# Fitting a minibinder to a Longimicrobium protein

Let's begin with the surface our binder covers. It belongs to a putative nucleic acid-binding protein from Longimicrobium, of which we may be seeing just one domain. It is mostly helical, with leucines, alanines, valine and proline among a scattering of charged side chains. Our 88-residue minibinder meets it with helices 2 and 4.

The target: MPKPTLYLDSTIPSVYHDQRTDPERVRWRRITRAWWEHAHERYMLCSSLLIIEEISRGRQSDQVAARKSFAEGLSLLPLTPPVAEAARVYASRKLMPSKPLDDAVHLAAASLYGCKYLVSWNLKHLANPNKRAHLKTVNQELGLSVPVILTPEQLLEIEHEQS

The starting binder: MDFLDLSAEELREQFERMEEFLENVDWDELDDGNEVALIVAKAYLRHMKENGFEEKAKDPEFKKELEEYFEIIEEVGEEYEEKLEELQ

The predicted pose of the binder on its target:
């Protein structure tokens, strides 16, 4: 059986390389790194070309280089015009209620390319459970699949339940 | 304009026009749908510029794909210019 496709956004390399020491950031980094140790064995790991654009906006050159190195291990899905059109619908329907609107693009790519999972630490936009019914409705109208949207912590819980 | 009829040099000229628009647009003046469409277009154009534009410039599928992005950018540009005129 082929490995399920898992799309991740820029929060994953960001948290993986986060050097802050407050307890919440340390916990997220630890979880992310633990998950990453086995992720390639379980999933076809992908993102889209947007992740490179997001990483390149960073101001700290060593962090940018580290995050780009992380992204080199991913299959980067192309940003075709249908991705732009789906993302436009998500933004116009206020699935992304505030800026930045980059998350609409990640959601559009994961949906259009039929990814099983979309994994993000962004609890306000992508990982927000209150938006899941709205997404399902919009994707049904667009004829797109609906990824299972999870944080790395939630994904680890599912992996334990299924093993 | 039918991008299938463009030479590689003509295609590059259109590509550069799209880049110039993206460099000069006031992103704060875009509505959310138009802003996100241009976010995607910008990422797409950057990738194509850095990854084999010359070889792809002869590919009919690339020409059609770029034409679709041109149409998106033109539509946004027209709405953007109309909005600027209303504010003047």
């Amino acid at each position: 059986m082929p490995k399920p496709t898992l799309y991740l956004d820029s929060t994953i390399p960001s948290v993986y390389h986060d050097q802050r020491t407050d307890p919440e950031r340390v916990r997220w980094r630890r979880i992310t790194r633990a998950w990453w140790e086995h992720a390639h064995e379980r999933y076809m790991l992908c993102s889209s070309l947007l992740i490179i654009e997001e990483i390149s906006r960073g101001r700290q050159s060593d962090q940018v280089a580290a995050r780009k190195s992380f992204a080199e291990g991913l299959s980067l899905l192309p940003l075709t015009p249908p991705v732009a059109e789906a993302a436009r619908v998500y933004a116009s329907r206020k699935l992304m209620p505030s800026k930045p609107l980059d998350d609409a693009v990640h959601l559009a790519a994961a949906s259009l390319y039929g990814c099983k999972y979309l994994v993000s630490w962004n609890l306000k936009h992508l990982a927000n459970p209150n938006k899941r019914a709205h997404l399902k409705t919009v994707n049904q109208e667009l004829g797109l699949s609906v990824p299972v949207i999870l944080t790395p912590e939630q994904l680890l819980e599912i992996e334990h339940e299924q093993s | 304009m039918d991008f299938l009829d463009l030479s590689a040099e003509e295609l590059r000229e259109q590509f550069e026009r799209m880049e110039e628009f993206l460099e000069n647009v006031d992103w704060d003046e875009l509505d959310d749908g138009n802003e996100v469409a241009l976010i995607v277009a910008k990422a797409y154009l950057r990738h194509m510029k850095e990854n084999g534009f010359e070889e792809k410039a002869k590919d009919p599928e690339f020409k059609k794909e770029l034409e679709e992005y041109f149409e998106i950018i033109e539509e946004v540009g027209e709405e953007y210019e109309e909005k600027l005129e209303e504010l003047q």

Every structure and effect here is a computed prediction, evaluated at the interface, and nothing is measured. Each design makes one change to the template, meaning the best binder so far.

## Along helix 2

We start with p.Arg46Ala, at a binder arginine that forms a salt bridge with the target's Glu53. The prediction stays about level. The alanine holds no lasting contact, while the binder's Ala43 picks up the target's Leu50. Perhaps that compensates, or perhaps the bridge contributes little. We keep the arginine.

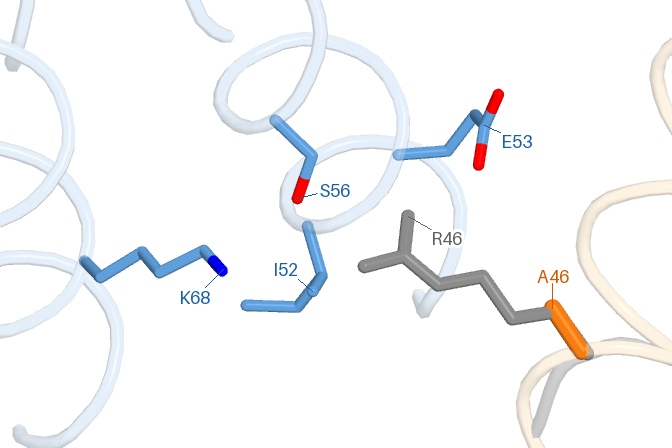
The change p.Arg46Ala near the target's Glu53, with the old side chain gray, the new one orange and target residues blue. These views use one predicted model apiece and draw its polar contacts as dashes; the text counts only contacts that most of the models share.

Now take p.Ile39Leu, where the binder's isoleucine rests against the target's Leu101. This design comes out behind in the prediction. Leucine meets the target's Leu50 and Asp102 instead, and the binder's Asp32 slips off the target's Ala91. The two side chains are equal in size, so the position of the branch probably matters. Isoleucine stays.

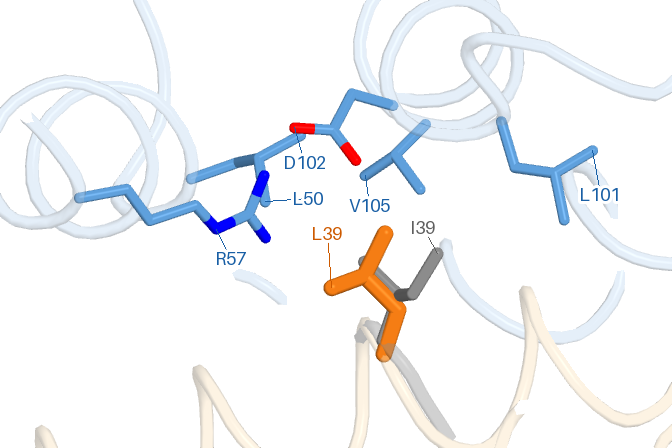
The change p.Ile39Leu, with the target's Leu50, Leu101, Asp102 and Val105.

One turn back, the binder's Glu35 pairs with the target's Lys99 and lies against its Leu101. What about p.Glu35Val? It is expected to hurt, and we leave it aside. Valine still touches Leu101 but cannot form the salt bridge, the likely cost. Binder Asp32 again loses target Ala91.

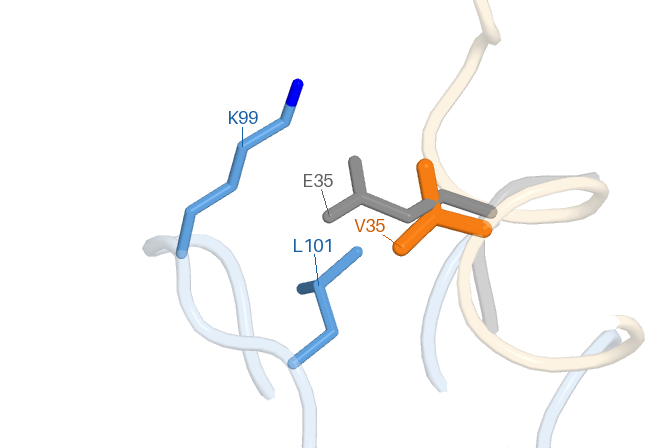
The change p.Glu35Val beside the target's Lys99 and Leu101.

With p.Val40Ala, we shorten a binder side chain that touches the target's Leu79, Ala84 and Val105. This one comes out ahead in the prediction and becomes the template. Alanine keeps only Ala84, but look around it: binder Val36, Tyr69 and Ile72 gain target Ala104, Ala84 and Glu85, respectively. Val36 also leaves the target's Arg88, and Tyr69 gives up a hydrogen bond to its Thr80 backbone. The smaller residue plausibly lets both helices settle into a better fit.

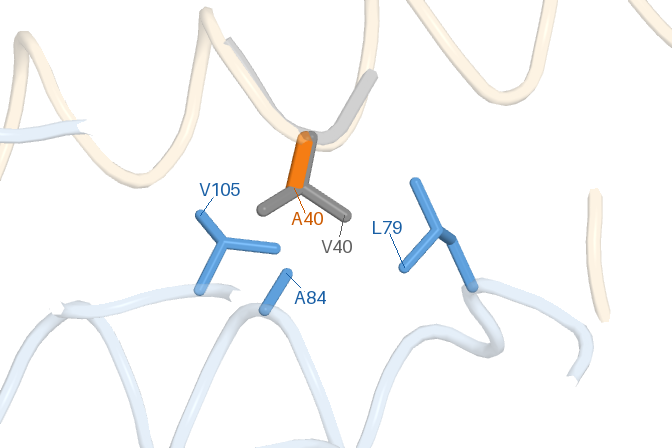
The change p.Val40Ala facing the target's Leu79, Ala84 and Val105.

## Helix 4, from Pro81 to Arg88 of the target

The binder's Glu65 sits against the target's Pro81, and p.Glu65Lys reverses its charge. The design falls far behind in the prediction, so the template stands. Lysine still touches Pro81, and binder Ile39 gains target Val105, but binder Asp32, Val36 and Ile72 each lose a contact. Pro81 begins a helix, and a helix's amino end carries a partial positive charge, which may suit an acid better.

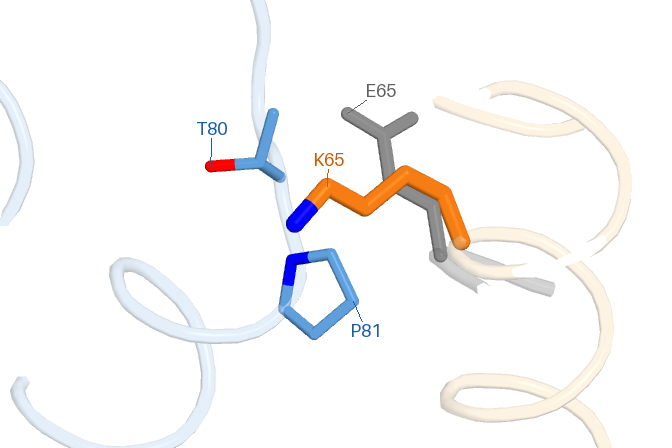
The change p.Glu65Lys next to the target's Thr80 and Pro81.

Next is p.Tyr69Ile. The binder's tyrosine hydrogen-bonds to the backbone of the target's Leu79 and covers its Thr80, Pro81 and Ala84. This change is expected to hurt badly, and tyrosine stays. Isoleucine retains only Pro81, and binder Ile72 loses target Glu85. Short and lacking a hydroxyl, isoleucine apparently replaces neither the ring's coverage nor its hydrogen bond.

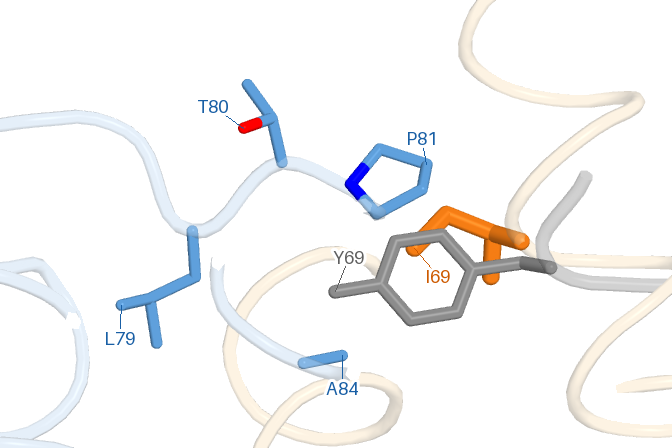
The change p.Tyr69Ile, with the target's Leu79, Thr80, Pro81 and Ala84.

Back at the binder glutamate on the target's Pro81, we have p.Glu65Arg. The prediction puts it far behind the template, which we keep. Arginine touches both Thr80 and Pro81 of the target, yet binder Asp32 and Ile72 lose contacts, as they do with lysine. A long, positive side chain seems poorly suited to this spot.

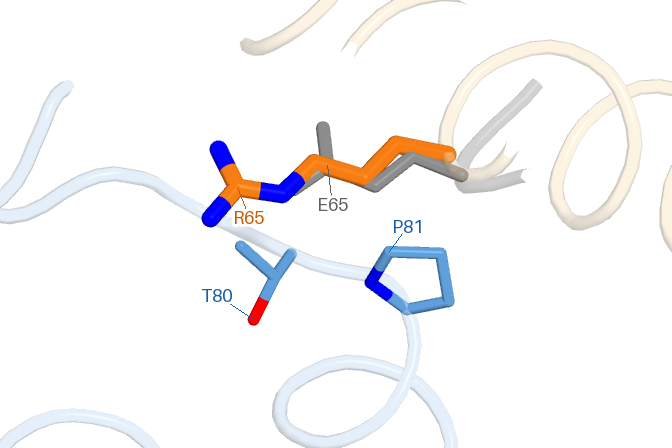
The change p.Glu65Arg beside the target's Thr80 and Pro81.

The binder's Glu68 also leans on the target's Pro81, and p.Glu68Gln removes its charge. The predicted difference is negligible, so the template is unchanged. Glutamine makes the same contact with nearly the same shape, suggesting that this position has little need for the charge.

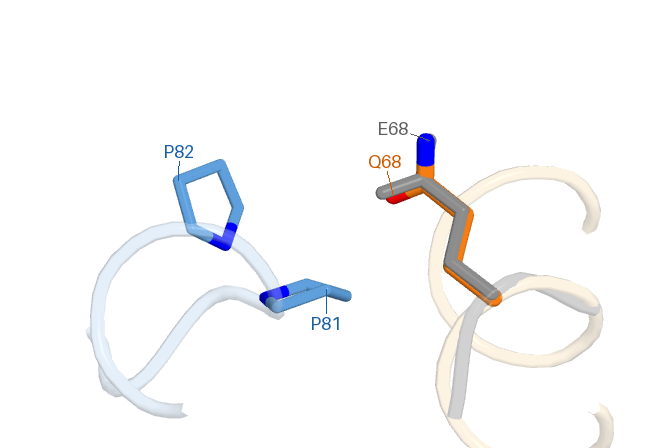
The change p.Glu68Gln near the target's Pro81 and Pro82.

Further along, p.Glu75Trp replaces a binder glutamate that is salt-bridged to the target's Arg88. The design comes out roughly even in the prediction and is not carried forward. Tryptophan only grazes the arginine, while binder Ala40 gains target Val105. The bridge looks dispensable, and the large ring finds little to grip.

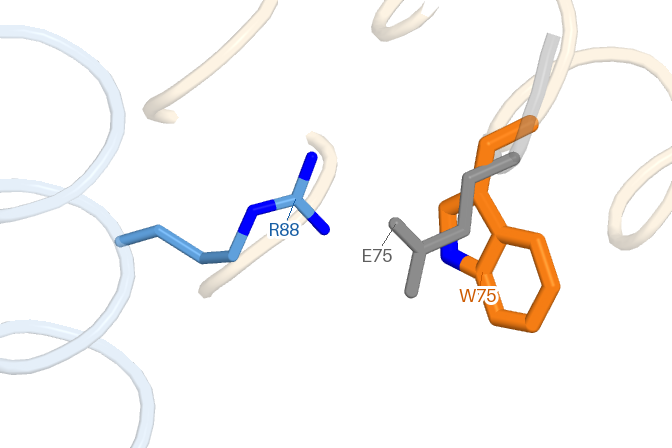
The change p.Glu75Trp opposite the target's Arg88.

## The polar positions of helix 2

We return to the binder's Glu35, with its bridge to target Lys99 and its contact with Leu101, for p.Glu35Tyr. A large setback is predicted, and glutamate remains. The ring lies against both target residues but offers no negative charge. Although binder Ala43 and Glu65 gain contacts, Asp32, Val36 and Ile39 each lose one, so the bulk may also disturb the fit.

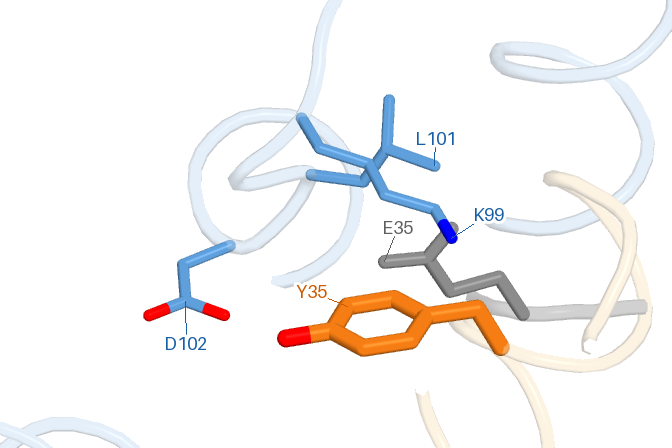
The change p.Glu35Tyr, with the target's Lys99, Leu101 and Asp102.

And p.Glu35Asp, which keeps the charge of the binder residue paired with target Lys99? It lands far behind in the prediction, and we drop it. Aspartate touches the target's Leu101 but makes no salt bridge. Binder Asp32 shifts from target Ala91 and Leu101 to hydrogen-bond with Ser98. Being one carbon shorter, aspartate presumably cannot reach the lysine, so this position seems to need both charge and length.

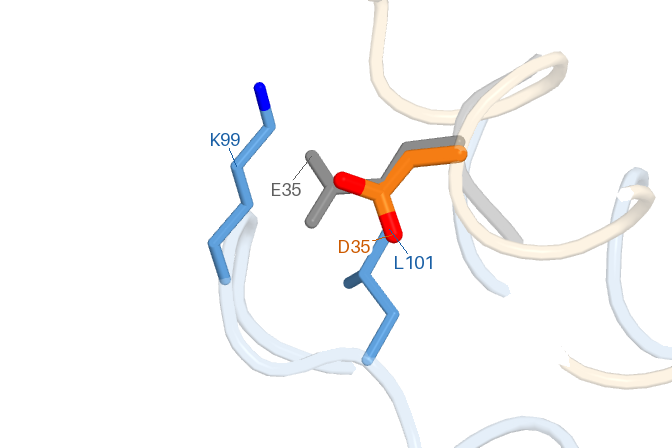
The change p.Glu35Asp beside the target's Lys99 and Leu101.

Toward the other end of the helix, p.His47Phe replaces a binder histidine resting on the target's Leu49. It is expected neither to help nor to hurt, and histidine stays. Phenylalanine meets the same leucine, so either flat ring appears adequate.

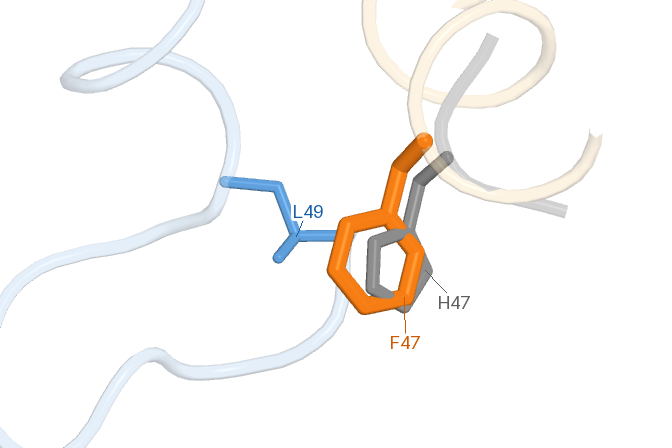
The change p.His47Phe against the target's Leu49.

Now consider p.Asp32Ser. The binder's aspartate touches the target's Ala91 and Leu101 and pairs with its Lys94. The prediction hardly moves, and neither does our template. Serine loses the bridge and only brushes the other two, while binder Ala40 and Tyr44 gain target Val105 and Leu79, perhaps compensating. So the lost Ala91 contact in earlier designs may be a symptom of a shifted fit more than a cause.

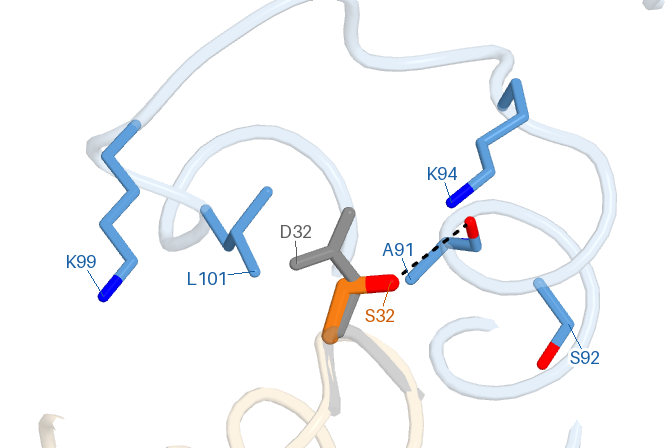
The change p.Asp32Ser, with the target's Ala91, Lys94 and Leu101.

The binder's Asn34 makes only glancing contact with the target's Arg88, and here we have p.Asn34Lys. It comes out behind in the prediction and is set aside. Lysine finds no stable partner, and binder Asp32 loses target Ala91. Repulsion from the arginine is possible, but the contacts alone don't explain the result.

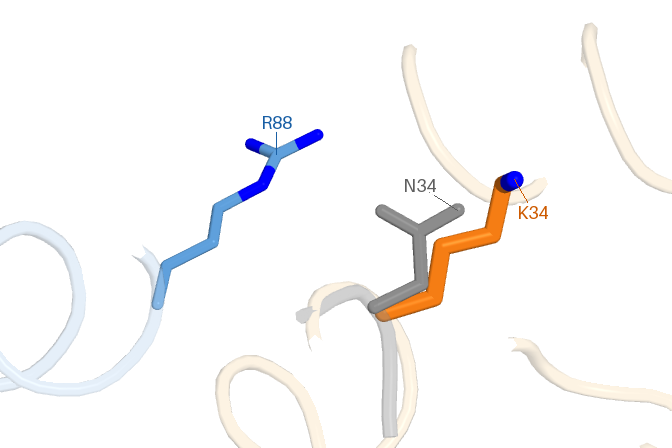
The change p.Asn34Lys near the target's Arg88.

## The acids of helix 4

With p.Glu75Asp, we shorten the binder's salt-bridge partner for the target's Arg88. The predicted outcome is essentially a tie, so glutamate stays. Aspartate has no persistent contact with the target. Together with the tryptophan, this suggests the bridge adds little.

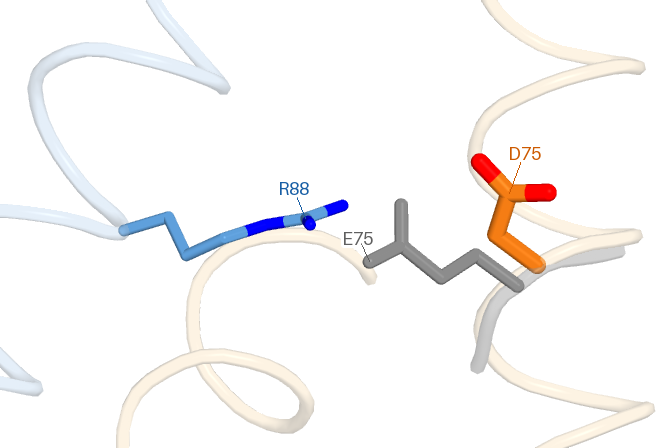
The change p.Glu75Asp opposite the target's Arg88.

The same shortening, p.Glu65Asp, applies to the binder glutamate lying on the target's Pro81. It draws level with the template in the prediction and does not replace it. Aspartate keeps the proline contact. Both acids work where lysine and arginine fare poorly, consistent with a preference for negative charge, although no neutral residue is tested.

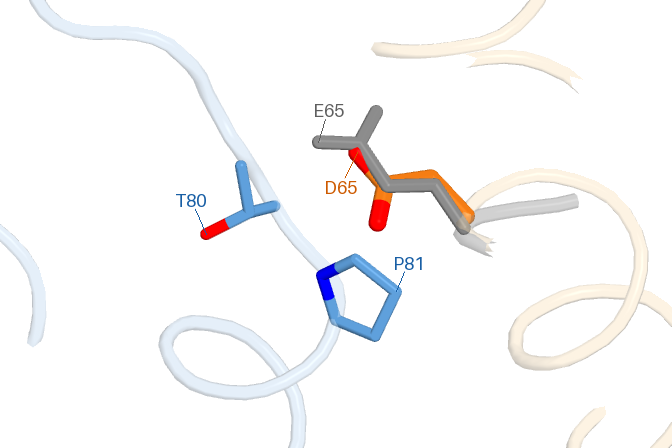
The change p.Glu65Asp beside the target's Thr80 and Pro81.

## Helix 2 opposite the target's Ala87

The binder's Val36 touches the target's Ala87, Ala91, Leu101 and Ala104, and p.Val36Ala trims it to a methyl group. The change is expected to help, giving us a new template. Alanine keeps only Ala87, but binder Ile39 and Ala40 both gain target Val105, and binder Tyr44 gains target Leu79. Valine may be propping the helix away from the surface, so that trimming it lets the neighbors close in.

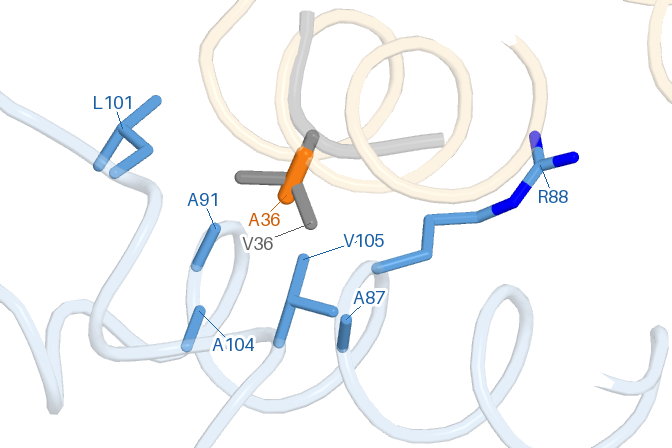
The change p.Val36Ala, with the target's Ala87, Ala91, Leu101 and Ala104.

From that binder alanine, touching just the target's Ala87, we go to p.Ala36Leu. This design comes out far behind in the prediction, and alanine stays. Leucine regains the target's Ala91, Leu101 and Ala104, but binder Ala40 loses target Val105, and binder Asp32 loses target Ala91 and its bridge to Lys94. New contacts from binder Lys42 and Glu65 don't make up for it. Valine and leucine both seem too bulky, though each touches more than alanine does.

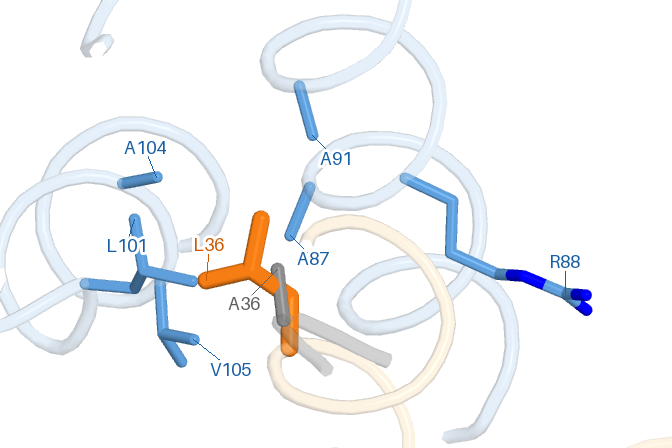
The change p.Ala36Leu, with the target's Ala87, Ala91, Leu101 and Ala104.

## The whole interface

The best design carries p.Val36Ala + p.Val40Ala. It comes out far ahead of the starting binder in the prediction, and its interface is modelled with confidence.

Its sequence: MDFLDLSAEELREQFERMEEFLENVDWDELDDGNEAALIAAKAYLRHMKENGFEEKAKDPEFKKELEEYFEIIEEVGEEYEEKLEELQ

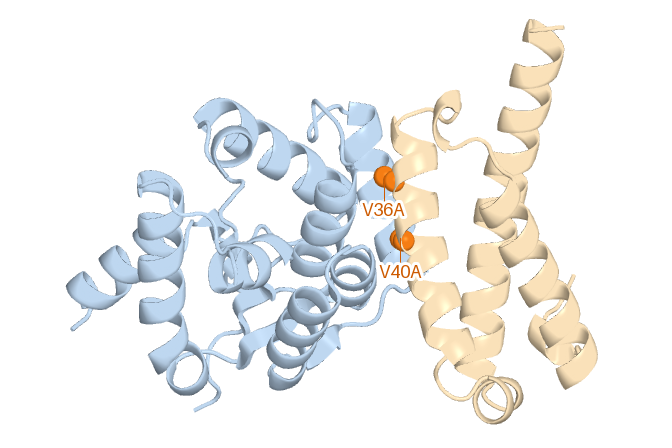
The final complex, with the target pale blue, the binder pale orange and the side chains that differ from the start as orange spheres.

So what does this target want? The predictions favor a helix with a low profile where it crosses the target's Ala84, Ala87 and Val105. That means alanine at binder positions 36 and 40, apparently leaving the neighbors room to make contact. Between them, they favor isoleucine over leucine at binder position 39, where it now touches the target's Leu50, Leu101, Asp102 and Val105.

They also favor two precise polar contacts: binder Glu35, long enough to reach the target's Lys99, and binder Tyr69, which covers the Pro81 region and hydrogen-bonds to the backbone of the target's Leu79 and Thr80. Either acid suits binder position 65. Binder positions 32, 46, 47, 68 and 75 tolerate the changes tried, even where a salt bridge disappears.

On the binder, the predictions argue against bulk at 36 and 40, positive charge at 34 and 65, and giving up the glutamate at 35 or the tyrosine at 69.